# Exploring a nanobody's interface with a bacterial HAD family hydrolase

Our target was a bacterial HAD family hydrolase: MIEIEIPGRGRLRLAHLVLDVNGTVAVDGVLVDGVAERIETLRERIAVHWVTADTHGRQSALDDQLGIRAVRIEPGREREQKANLVRQMGGETVCYIGNGANDAAALAAAGLGIAVLGTEGVALEALTAADLLAPSICDALDLLLRPARLVATLRR

Our starting binder was this nanobody: EVQLVESGGGVVQPGGSLRLSCAASGFTFSRYALYWYRQAAGIERELIARIFDNGDTDYVDSVKGRFTISRDNSENTMYLQMNSLRAEDTGLYYCAKQVFRRGQPPLVIWGQGTLVTVSS

Predicted complex (target, then binder):
Amino acid sequence: MIEIEIPGRGRLRLAHLVLDVNGTVAVDGVLVDGVAERIETLRERIAVHWVTADTHGRQSALDDQLGIRAVRIEPGREREQKANLVRQMGGETVCYIGNGANDAAALAAAGLGIAVLGTEGVALEALTAADLLAPSICDALDLLLRPARLVATLRR
Amino acid sequence: EVQLVESGGGVVQPGGSLRLSCAASGFTFSRYALYWYRQAAGIERELIARIFDNGDTDYVDSVKGRFTISRDNSENTMYLQMNSLRAEDTGLYYCAKQVFRRGQPPLVIWGQGTLVTVSS
């Protein structure tokens, strides 16, 4: 669990990190450089999950690389499935990271929603639904590794 | 320090059953995938089963349907239930954890192994 006291907002108690895969942690089926190391450090402190429709059939190689089996969801109804996953995990104890319009409901449902500006951009719906925007996935993960940065951004 | 200790090996007749255990310490057990490997005489260790942190499992074809990998996160223990054992299942059985290395194949941390002998 990652616990963060944010002046003016309260305490975040994060038990789950849920990562959108395509466009967020991976490009063309390959993890973005620096993501694997950060996940390996974080997984001692927080349960790490990743969610995908696996429309390109490349998720098995990513699962093997980190030893984390992705939650596979049905293509075409991704938005609601991602949000339901977040709610089933407790919502308030979830940090969700994504970039797409189909991440917006999950970003809003999470106790901490982080939108990521990646090589595919960030949907305005995701940006509007999130609590903050990170310039890259590695920067987003570093907010959890170095919570003082997160506190400075979110304090009221 | 990561430590993995296998137990439960022994001698059984063909068609028999054994349950192997792997006691783990030195890491947050519930956060990682864990692996069973086996080594027959004169052969390199081979992956036979793995279990992910979410409980999902994979098996090689030669053990699928006969072996069941499981985990108890409250006891930091992984198991391998082996049914319908065959002579070719004889070997040393190792539990393992992979450690990520940047730009290199994962480092594999092994237990000491437990011997399974299937003979009439």
């Amino acid at each position: 669990m990652i616990e963060i006291e944010i002046p003016g907002r309260g305490r975040l108690r994060l038990a789950h990190l849920v990562l959108d895969v395509n466009g967020t942690v991976a490009v063309d089926g390959v993890l973005v450089d620096g993501v694997a190391e950060r996940i390996e450090t974080l997984r001692e402190r927080i349960a790490v999950h990743w969610v995908t429709a696996d429309t390109h059939g490349r998720q098995s190689a990513l699962d093997d690389q980190l030893g984390i089996r992705a939650v596979r969801i049905e293509p075409g109804r991704e938005r609601e499935q991602k949000a339901n996953l977040v709610r089933q995990m407790g919502g308030e104890t979830v940090c969700y990271i994504g970039n797409g319009a189909n991440d917006a409901a999950a970003l809003a449902a999470a106790g901490l929603g982080i939108a990521v500006l990646g090589t595919e951009g960030v949907a305005l719906e995701a940006l509007t639904a999130a609590d903050l925007l990170a310039p890259s996935i590695c920067d987003a993960l570093d907010l959890l590794l170095r919570p003082a940065r997160l506190v400075a951004t979110l304090r009221r | 320090e990561v430590q993995l200790v296998e137990s439960g090996g022994g001698v059984v007749q063909p068609g028999g059953s054994l349950r192997l255990s792997c006691a783990a310490s030195g890491f947050t057990f519930s956060r990682y995938a864990l692996y069973w490997y086996r080594q027959a005489a004169g052969i390199e260790r081979e992956l036979i089963a793995r279990i992910f942190d979410n409980g999902d499992t994979d098996y090689v074809d030669s053990v699928k349907g006969r072996f069941t990998i499981s985990r108890d996160n409250s006891e930091n223990t992984m198991y391998l239930q082996m049914n319908s054992l065959r002579a070719e299942d004889t070997g040393l059985y190792y539990c393992a954890k992979q450690v990520f290395r940047r730009g290199q194949p994962p480092l594999v941390i092994w237990g000491q192994g437990t011997l399974v002998t299937v003979s009439s």

Let's look at the site, numbering each chain sequentially rather than by an antibody scheme. One target stretch ran from Asp33 through a helix bearing Glu37, Glu40, Arg43 and Glu44 into a strand. Another ran from helical Asp64 into the loop of Gly67, Ile68 and Arg69. All three binder CDR loops reached this surface.

Every structure and outcome here was computed, and none was checked by experiment. A script chose the substitutions, and each mutant was compared with the best design so far.

## 1. Y32K

We began in CDR1, where the binder's Tyr32 lay against target Arg43 and Glu44 and hydrogen-bonded to the latter. Once Y32K was introduced, the nanobody became a far weaker binder in the prediction.

The mutant could not be placed reliably on the target. Lysine might seem a natural partner for glutamate, but its charge apparently could not replace the ring's packing. Tyrosine stayed.

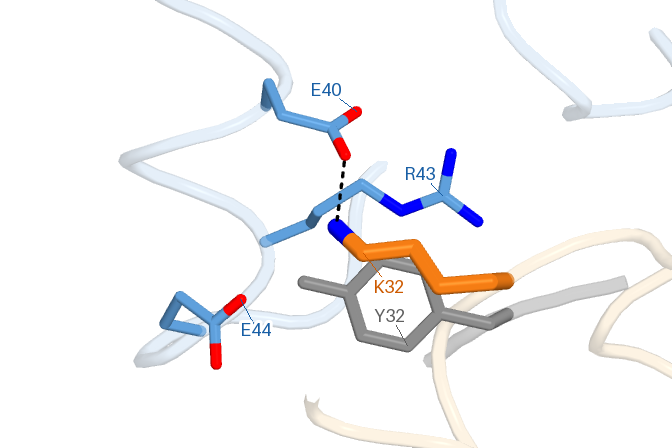
Y32K is shown by target Glu40, Arg43 and Glu44, with the old side chain gray, the new one orange and target residues blue. Only one of the repeated predictions is pictured each time, with dashes for its possible hydrogen bonds; a bond that most other predictions lack is treated as absent in the text.

## 2. R102S

Over in CDR3, the binder's Arg102 formed salt bridges with target Asp33 and Glu37, also resting against the latter. If R102S was introduced, the prediction went, binding would improve greatly.

The serine sat against target Asp33 and hydrogen-bonded to the Gly34 backbone, while both its hydroxyl and its backbone bonded to Glu37. Binder Phe100 shifted from target Ala36 and Glu37 to Gln65 and Gly67. A small polar residue probably let the loop settle closer to the start of the helix. We carried R102S forward.

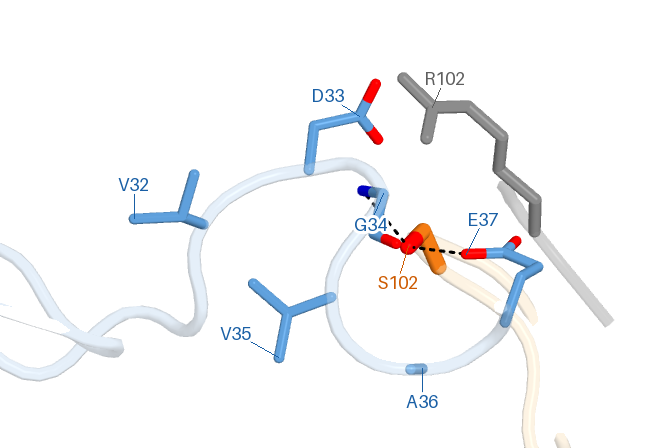
R102S is shown by target Asp33, Gly34 and Glu37, with the old binder laid onto the new pose.

## 3. V99I

In the same loop, the binder's Val99 only grazed target Glu40. From what the model said, V99I likely had no real effect on binding.

Isoleucine made the same faint contact, so its extra carbon seemingly found little to do. We kept valine.

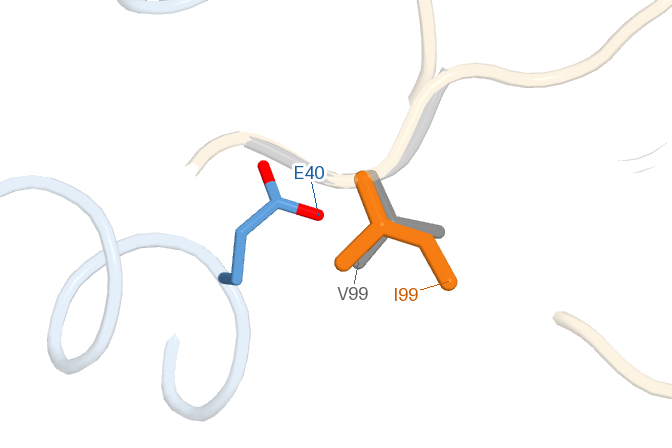
V99I is shown beside target Glu40.

## 4. A33T

The binder's Ala33, in CDR1, now made only light contact with target Arg43 and Gly67. On this prediction, A33T would leave binding about the same.

Threonine did add a hydrogen bond to the backbone of target Gly67. Perhaps that merely repaid the cost of taking polar groups out of water. Alanine stayed.

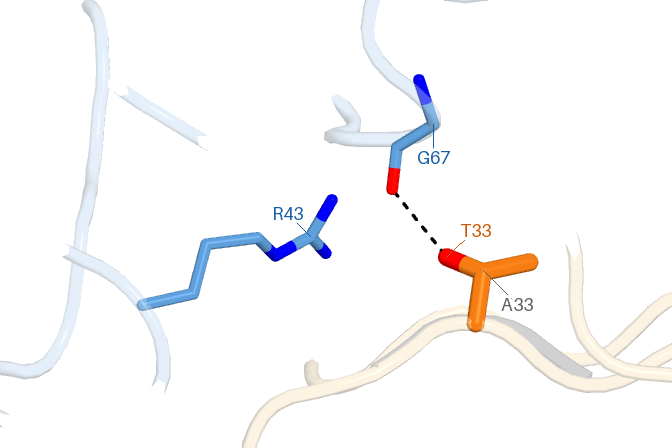
A33T is shown with target Arg43 and Gly67.

## 5. F52L

In CDR2, the binder's Phe52 lay across target Gly67, Ile68 and Arg69. Modeling suggested that, upon F52L, the binder lost much of its affinity.

Of those target contacts, leucine kept only Arg69. It is hydrophobic too, but its branched shape probably could not cover the loop as a flat ring did. We kept phenylalanine.

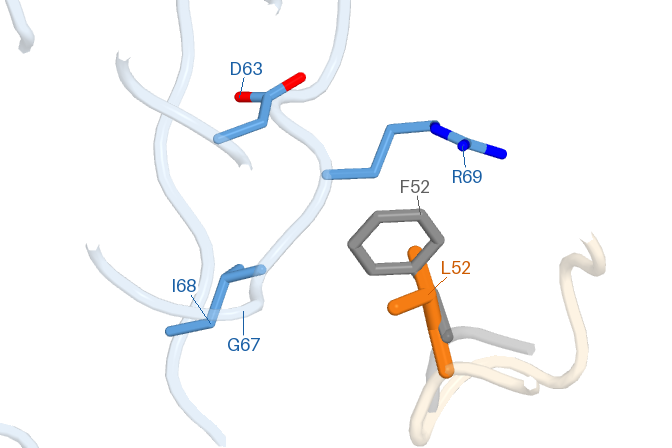
F52L is shown with target Asp63, Gly67, Ile68 and Arg69.

## 6. F52Y

Next, that same binder ring over target Gly67, Ile68 and Arg69 received a hydroxyl. Once F52Y was introduced, the nanobody was predicted to bind neither more tightly nor more weakly.

Tyrosine covered the same target residues, suggesting that the ring mattered and the hydroxyl added little. The substitution was not carried forward.

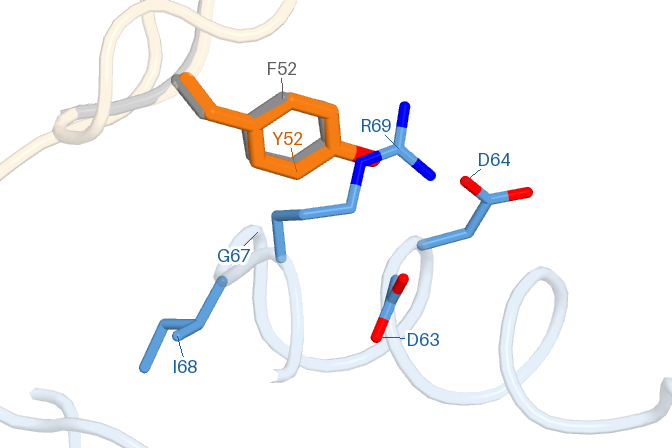
F52Y is shown with target Asp63, Asp64, Gly67, Ile68 and Arg69.

## 7. R50L

The binder's Arg50, in CDR2, had mixed company: a salt bridge with target Asp64, and the like charge of target Arg69 nearby. If R50L was introduced, binding was expected to weaken sharply.

Leucine removed the repulsion but hardly reached target Asp64, which now had the binder's negative Asp58 close by. Arginine had probably both gripped that target acid and offset the local negative charge. It stayed.

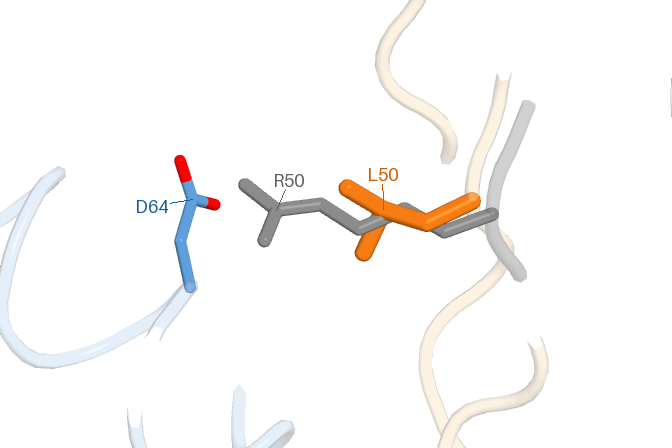
R50L is shown beside target Asp64.

## 8. Y32E

We returned to the binder's Tyr32, still resting on target Arg43 and Glu44 and hydrogen-bonded to the latter. From what the model said, Y32E likely diminished binding severely.

No trustworthy arrangement of the complex emerged, so we had no new contacts to read. With lysine and glutamate faring alike, losing the ring for a charged group seemed the trouble, whatever the sign. We set this mutant aside.

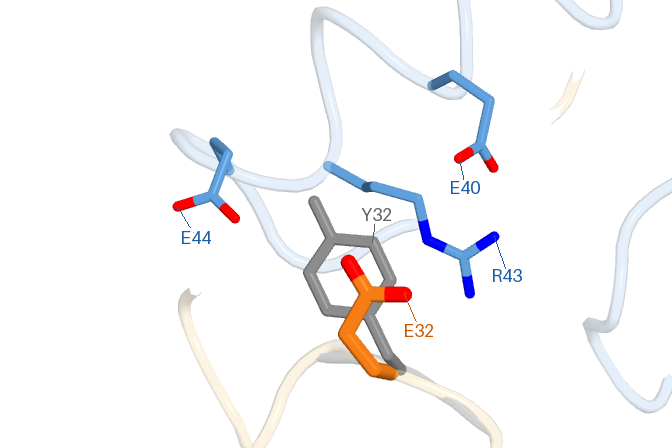
Y32E is shown by target Glu40, Arg43 and Glu44, with the mutant laid onto the earlier design's pose.

## 9. Y32F

This substitution removed the hydroxyl from binder Tyr32, the residue that leaned on target Arg43 and Glu44 and hydrogen-bonded to that glutamate. On this prediction, Y32F would make binding stronger.

Phenylalanine gave up the hydrogen bond and kept the packing. Binder Thr28 gained packing against target Glu44 and a bond to its backbone, while binder Arg31 traded bonds to the backbone of target Arg43 and Glu44 for bonding to that of Arg45. Without the hydroxyl, CDR1 may have seated more snugly. We carried Y32F forward alongside R102S.

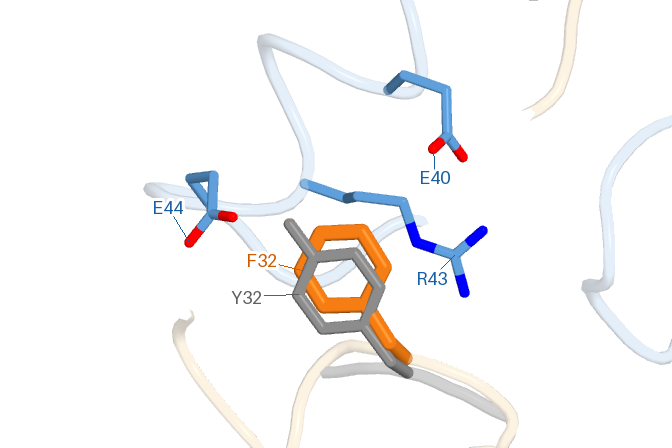
Y32F is shown with target Glu40, Arg43 and Glu44.

## 10. V99I

V99I came up again in this new background, where binder Val99 still just brushed target Glu40. Modeling suggested that, upon this substitution, the binder retained about the same affinity.

Isoleucine again scarcely met the target. The backbone of binder Phe100 lost a hydrogen bond to target Glu40, at no evident cost. Valine stayed.

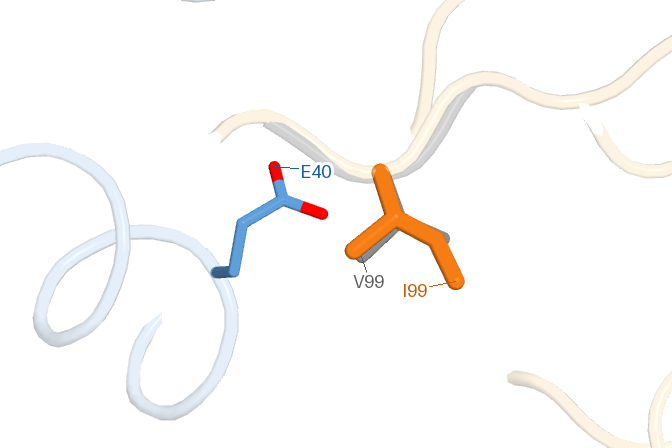
V99I is shown next to target Glu40.

## 11. S102R

The binder's Ser102 nestled against target Asp33 and hydrogen-bonded to target Gly34 and Glu37. Once S102R was introduced, the nanobody became a much weaker binder in the model.

Arginine packed against target Asp33 and formed a salt bridge with it, but the serine's hydrogen bonds vanished. The swap had now been run in both directions, and both suggested that close fit mattered more here than opposite charge. We kept serine.

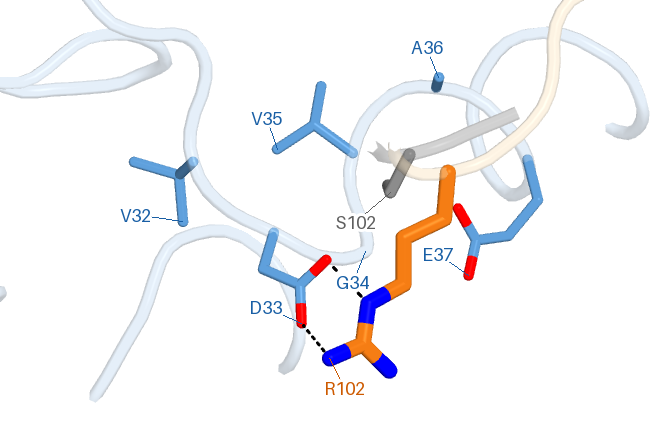
S102R is shown with target Val32 through Glu37.

## 12. F52T

Back in CDR2, the binder's Phe52 still spanned target Gly67, Ile68 and Arg69. If F52T was introduced, binding was predicted to weaken greatly.

Threonine held no consistent contact with the target, and the nanobody sat differently. The ring may therefore have helped set the whole binder's orientation. It stayed.

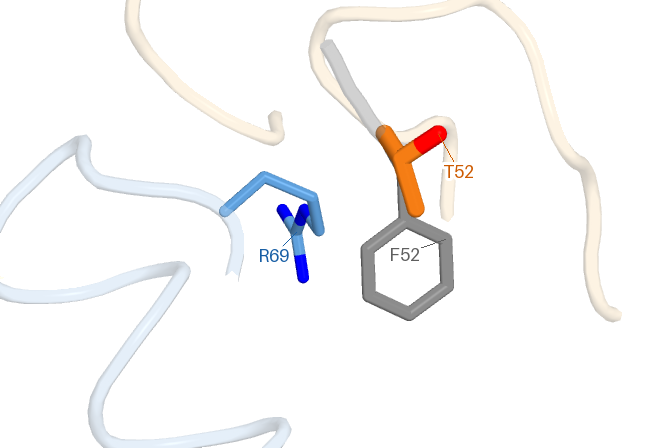
F52T is shown by target Arg69, with the old binder laid onto the new pose.

## 13. T28Y

The binder's Thr28, in CDR1, pressed against target Glu44, with hydrogen bonds involving the backbone and side chain of each. From what the model said, T28Y likely left binding much as it was.

Tyrosine kept the packing and the bond from its own backbone but lost the others. Among shifts elsewhere, binder Lys97 gained a salt bridge with target Glu40, so gains and losses may have canceled. We kept threonine.

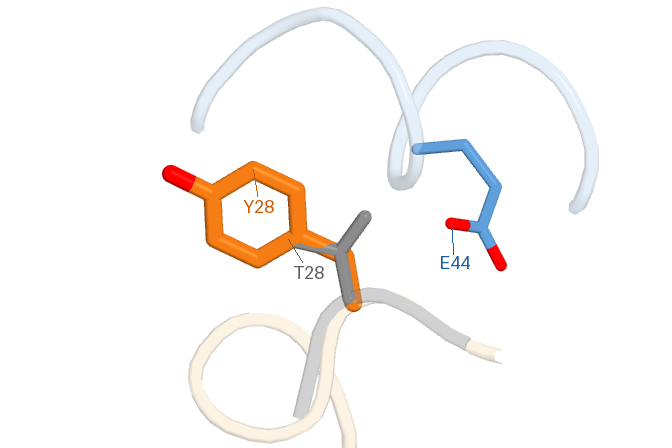
T28Y is shown beside target Glu44.

## 14. F52Q

Now glutamine replaced binder Phe52 at its seat on target Gly67, Ile68 and Arg69. On this prediction, F52Q would make binding far weaker.

Glutamine only skimmed target Arg69, and binder Arg31 lost contacts along target Arg45, Ile46 and Ala47. A flexible polar chain presumably lacked the broad face that phenylalanine and tyrosine shared. Phenylalanine remained.

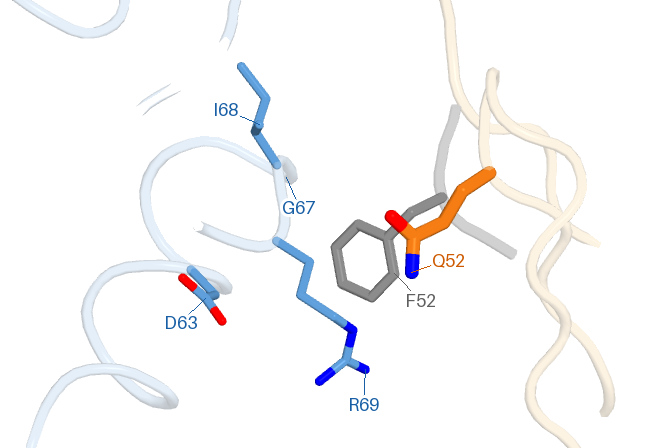
F52Q is shown with target Asp63, Gly67, Ile68 and Arg69.

## 15. D53Y

Next door, the binder's Asp53 made glancing contact with target Arg43 and Val48. Modeling suggested that, upon D53Y, the binder lost affinity.

Yet tyrosine gained hydrogen bonds to target His49 and the backbone of target Val48. Binder Phe100 lost its backbone bond to target Glu40, but that had happened harmlessly before. The contacts did not explain this result, and aspartate stayed.

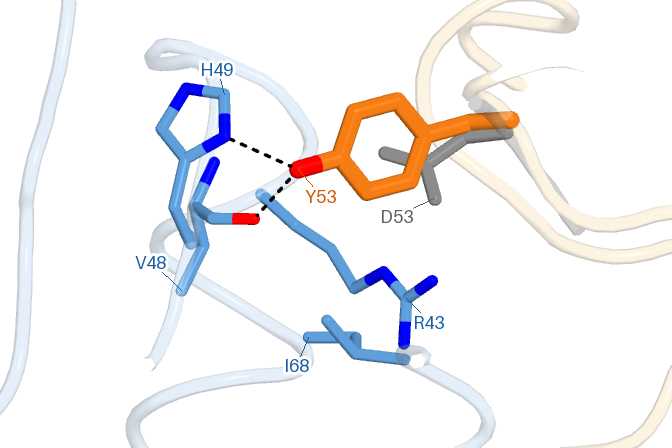
D53Y is shown with target Arg43, Val48, His49 and Ile68.

## 16. F100L

In CDR3, the binder's Phe100 bridged both target stretches, touching Glu40, Gln65, Leu66 and Gly67 and bonding to Glu40 through its backbone. Once F100L was introduced, predicted binding became far weaker.

Leucine kept target Glu40 and Leu66 and picked up Ala36, but no longer reached Gln65 or Gly67. New contacts from binder Ala33, Lys97 and Val99 did not compensate. The ring's reach probably mattered, though this was the only replacement tried. We kept phenylalanine.

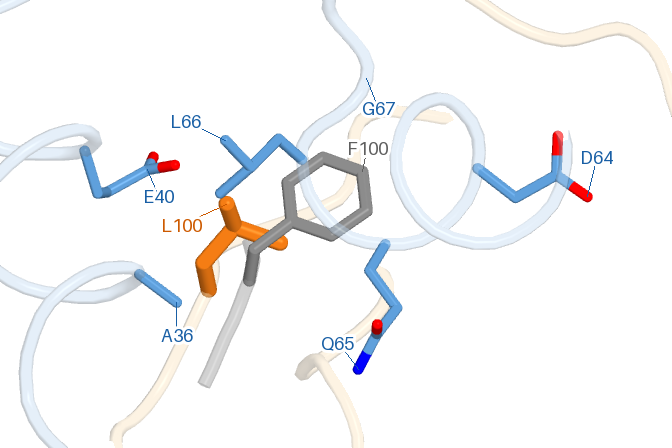
F100L is shown with target Ala36, Glu40, Gln65, Leu66 and Gly67.

## What this target asked of a binder

The best design overall was Y32F+R102S: EVQLVESGGGVVQPGGSLRLSCAASGFTFSRFALYWYRQAAGIERELIARIFDNGDTDYVDSVKGRFTISRDNSENTMYLQMNSLRAEDTGLYYCAKQVFRSGQPPLVIWGQGTLVTVSS

It was predicted to bind far better than the starting nanobody, and its interface was modeled with confidence.

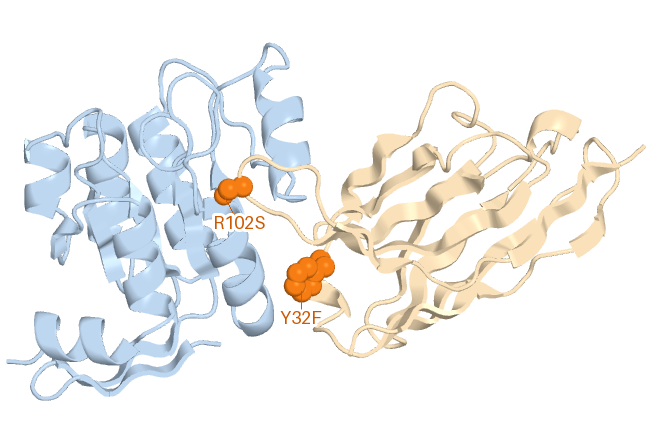
The whole final complex is shown with the target pale blue, the binder pale orange and the Y32F+R102S side chains as orange spheres.

So what did the predictions favor? Although the site was rich in charges, they favored aromatic rings on the binder. Position 32 did best with phenylalanine against target Arg43 and Glu44. Position 52 took phenylalanine or tyrosine across target Gly67 through Arg69, and position 100 preferred phenylalanine to leucine between the two target stretches.

Around those rings, they favored a small hydrogen-bonding serine at binder position 102, by target Gly34 and Glu37, and arginine at binder position 50, paired with target Asp64. Binder Arg31 lay along target Arg43 through Ala47, and binder Asp56 and Asp58 formed salt bridges with target Arg69, though none of these was varied. Binder positions 28, 33 and 99 tolerated what was tried without benefiting.

The predictions argued against a charge at binder position 32, a nonaromatic residue at 52, leucine at 50 or 100, tyrosine at 53 and arginine at 102. If you take one thing away, let it be that they favored well-seated rings and closely fitting loops, and that an extra hydrogen bond or opposite charge did not by itself make a better design.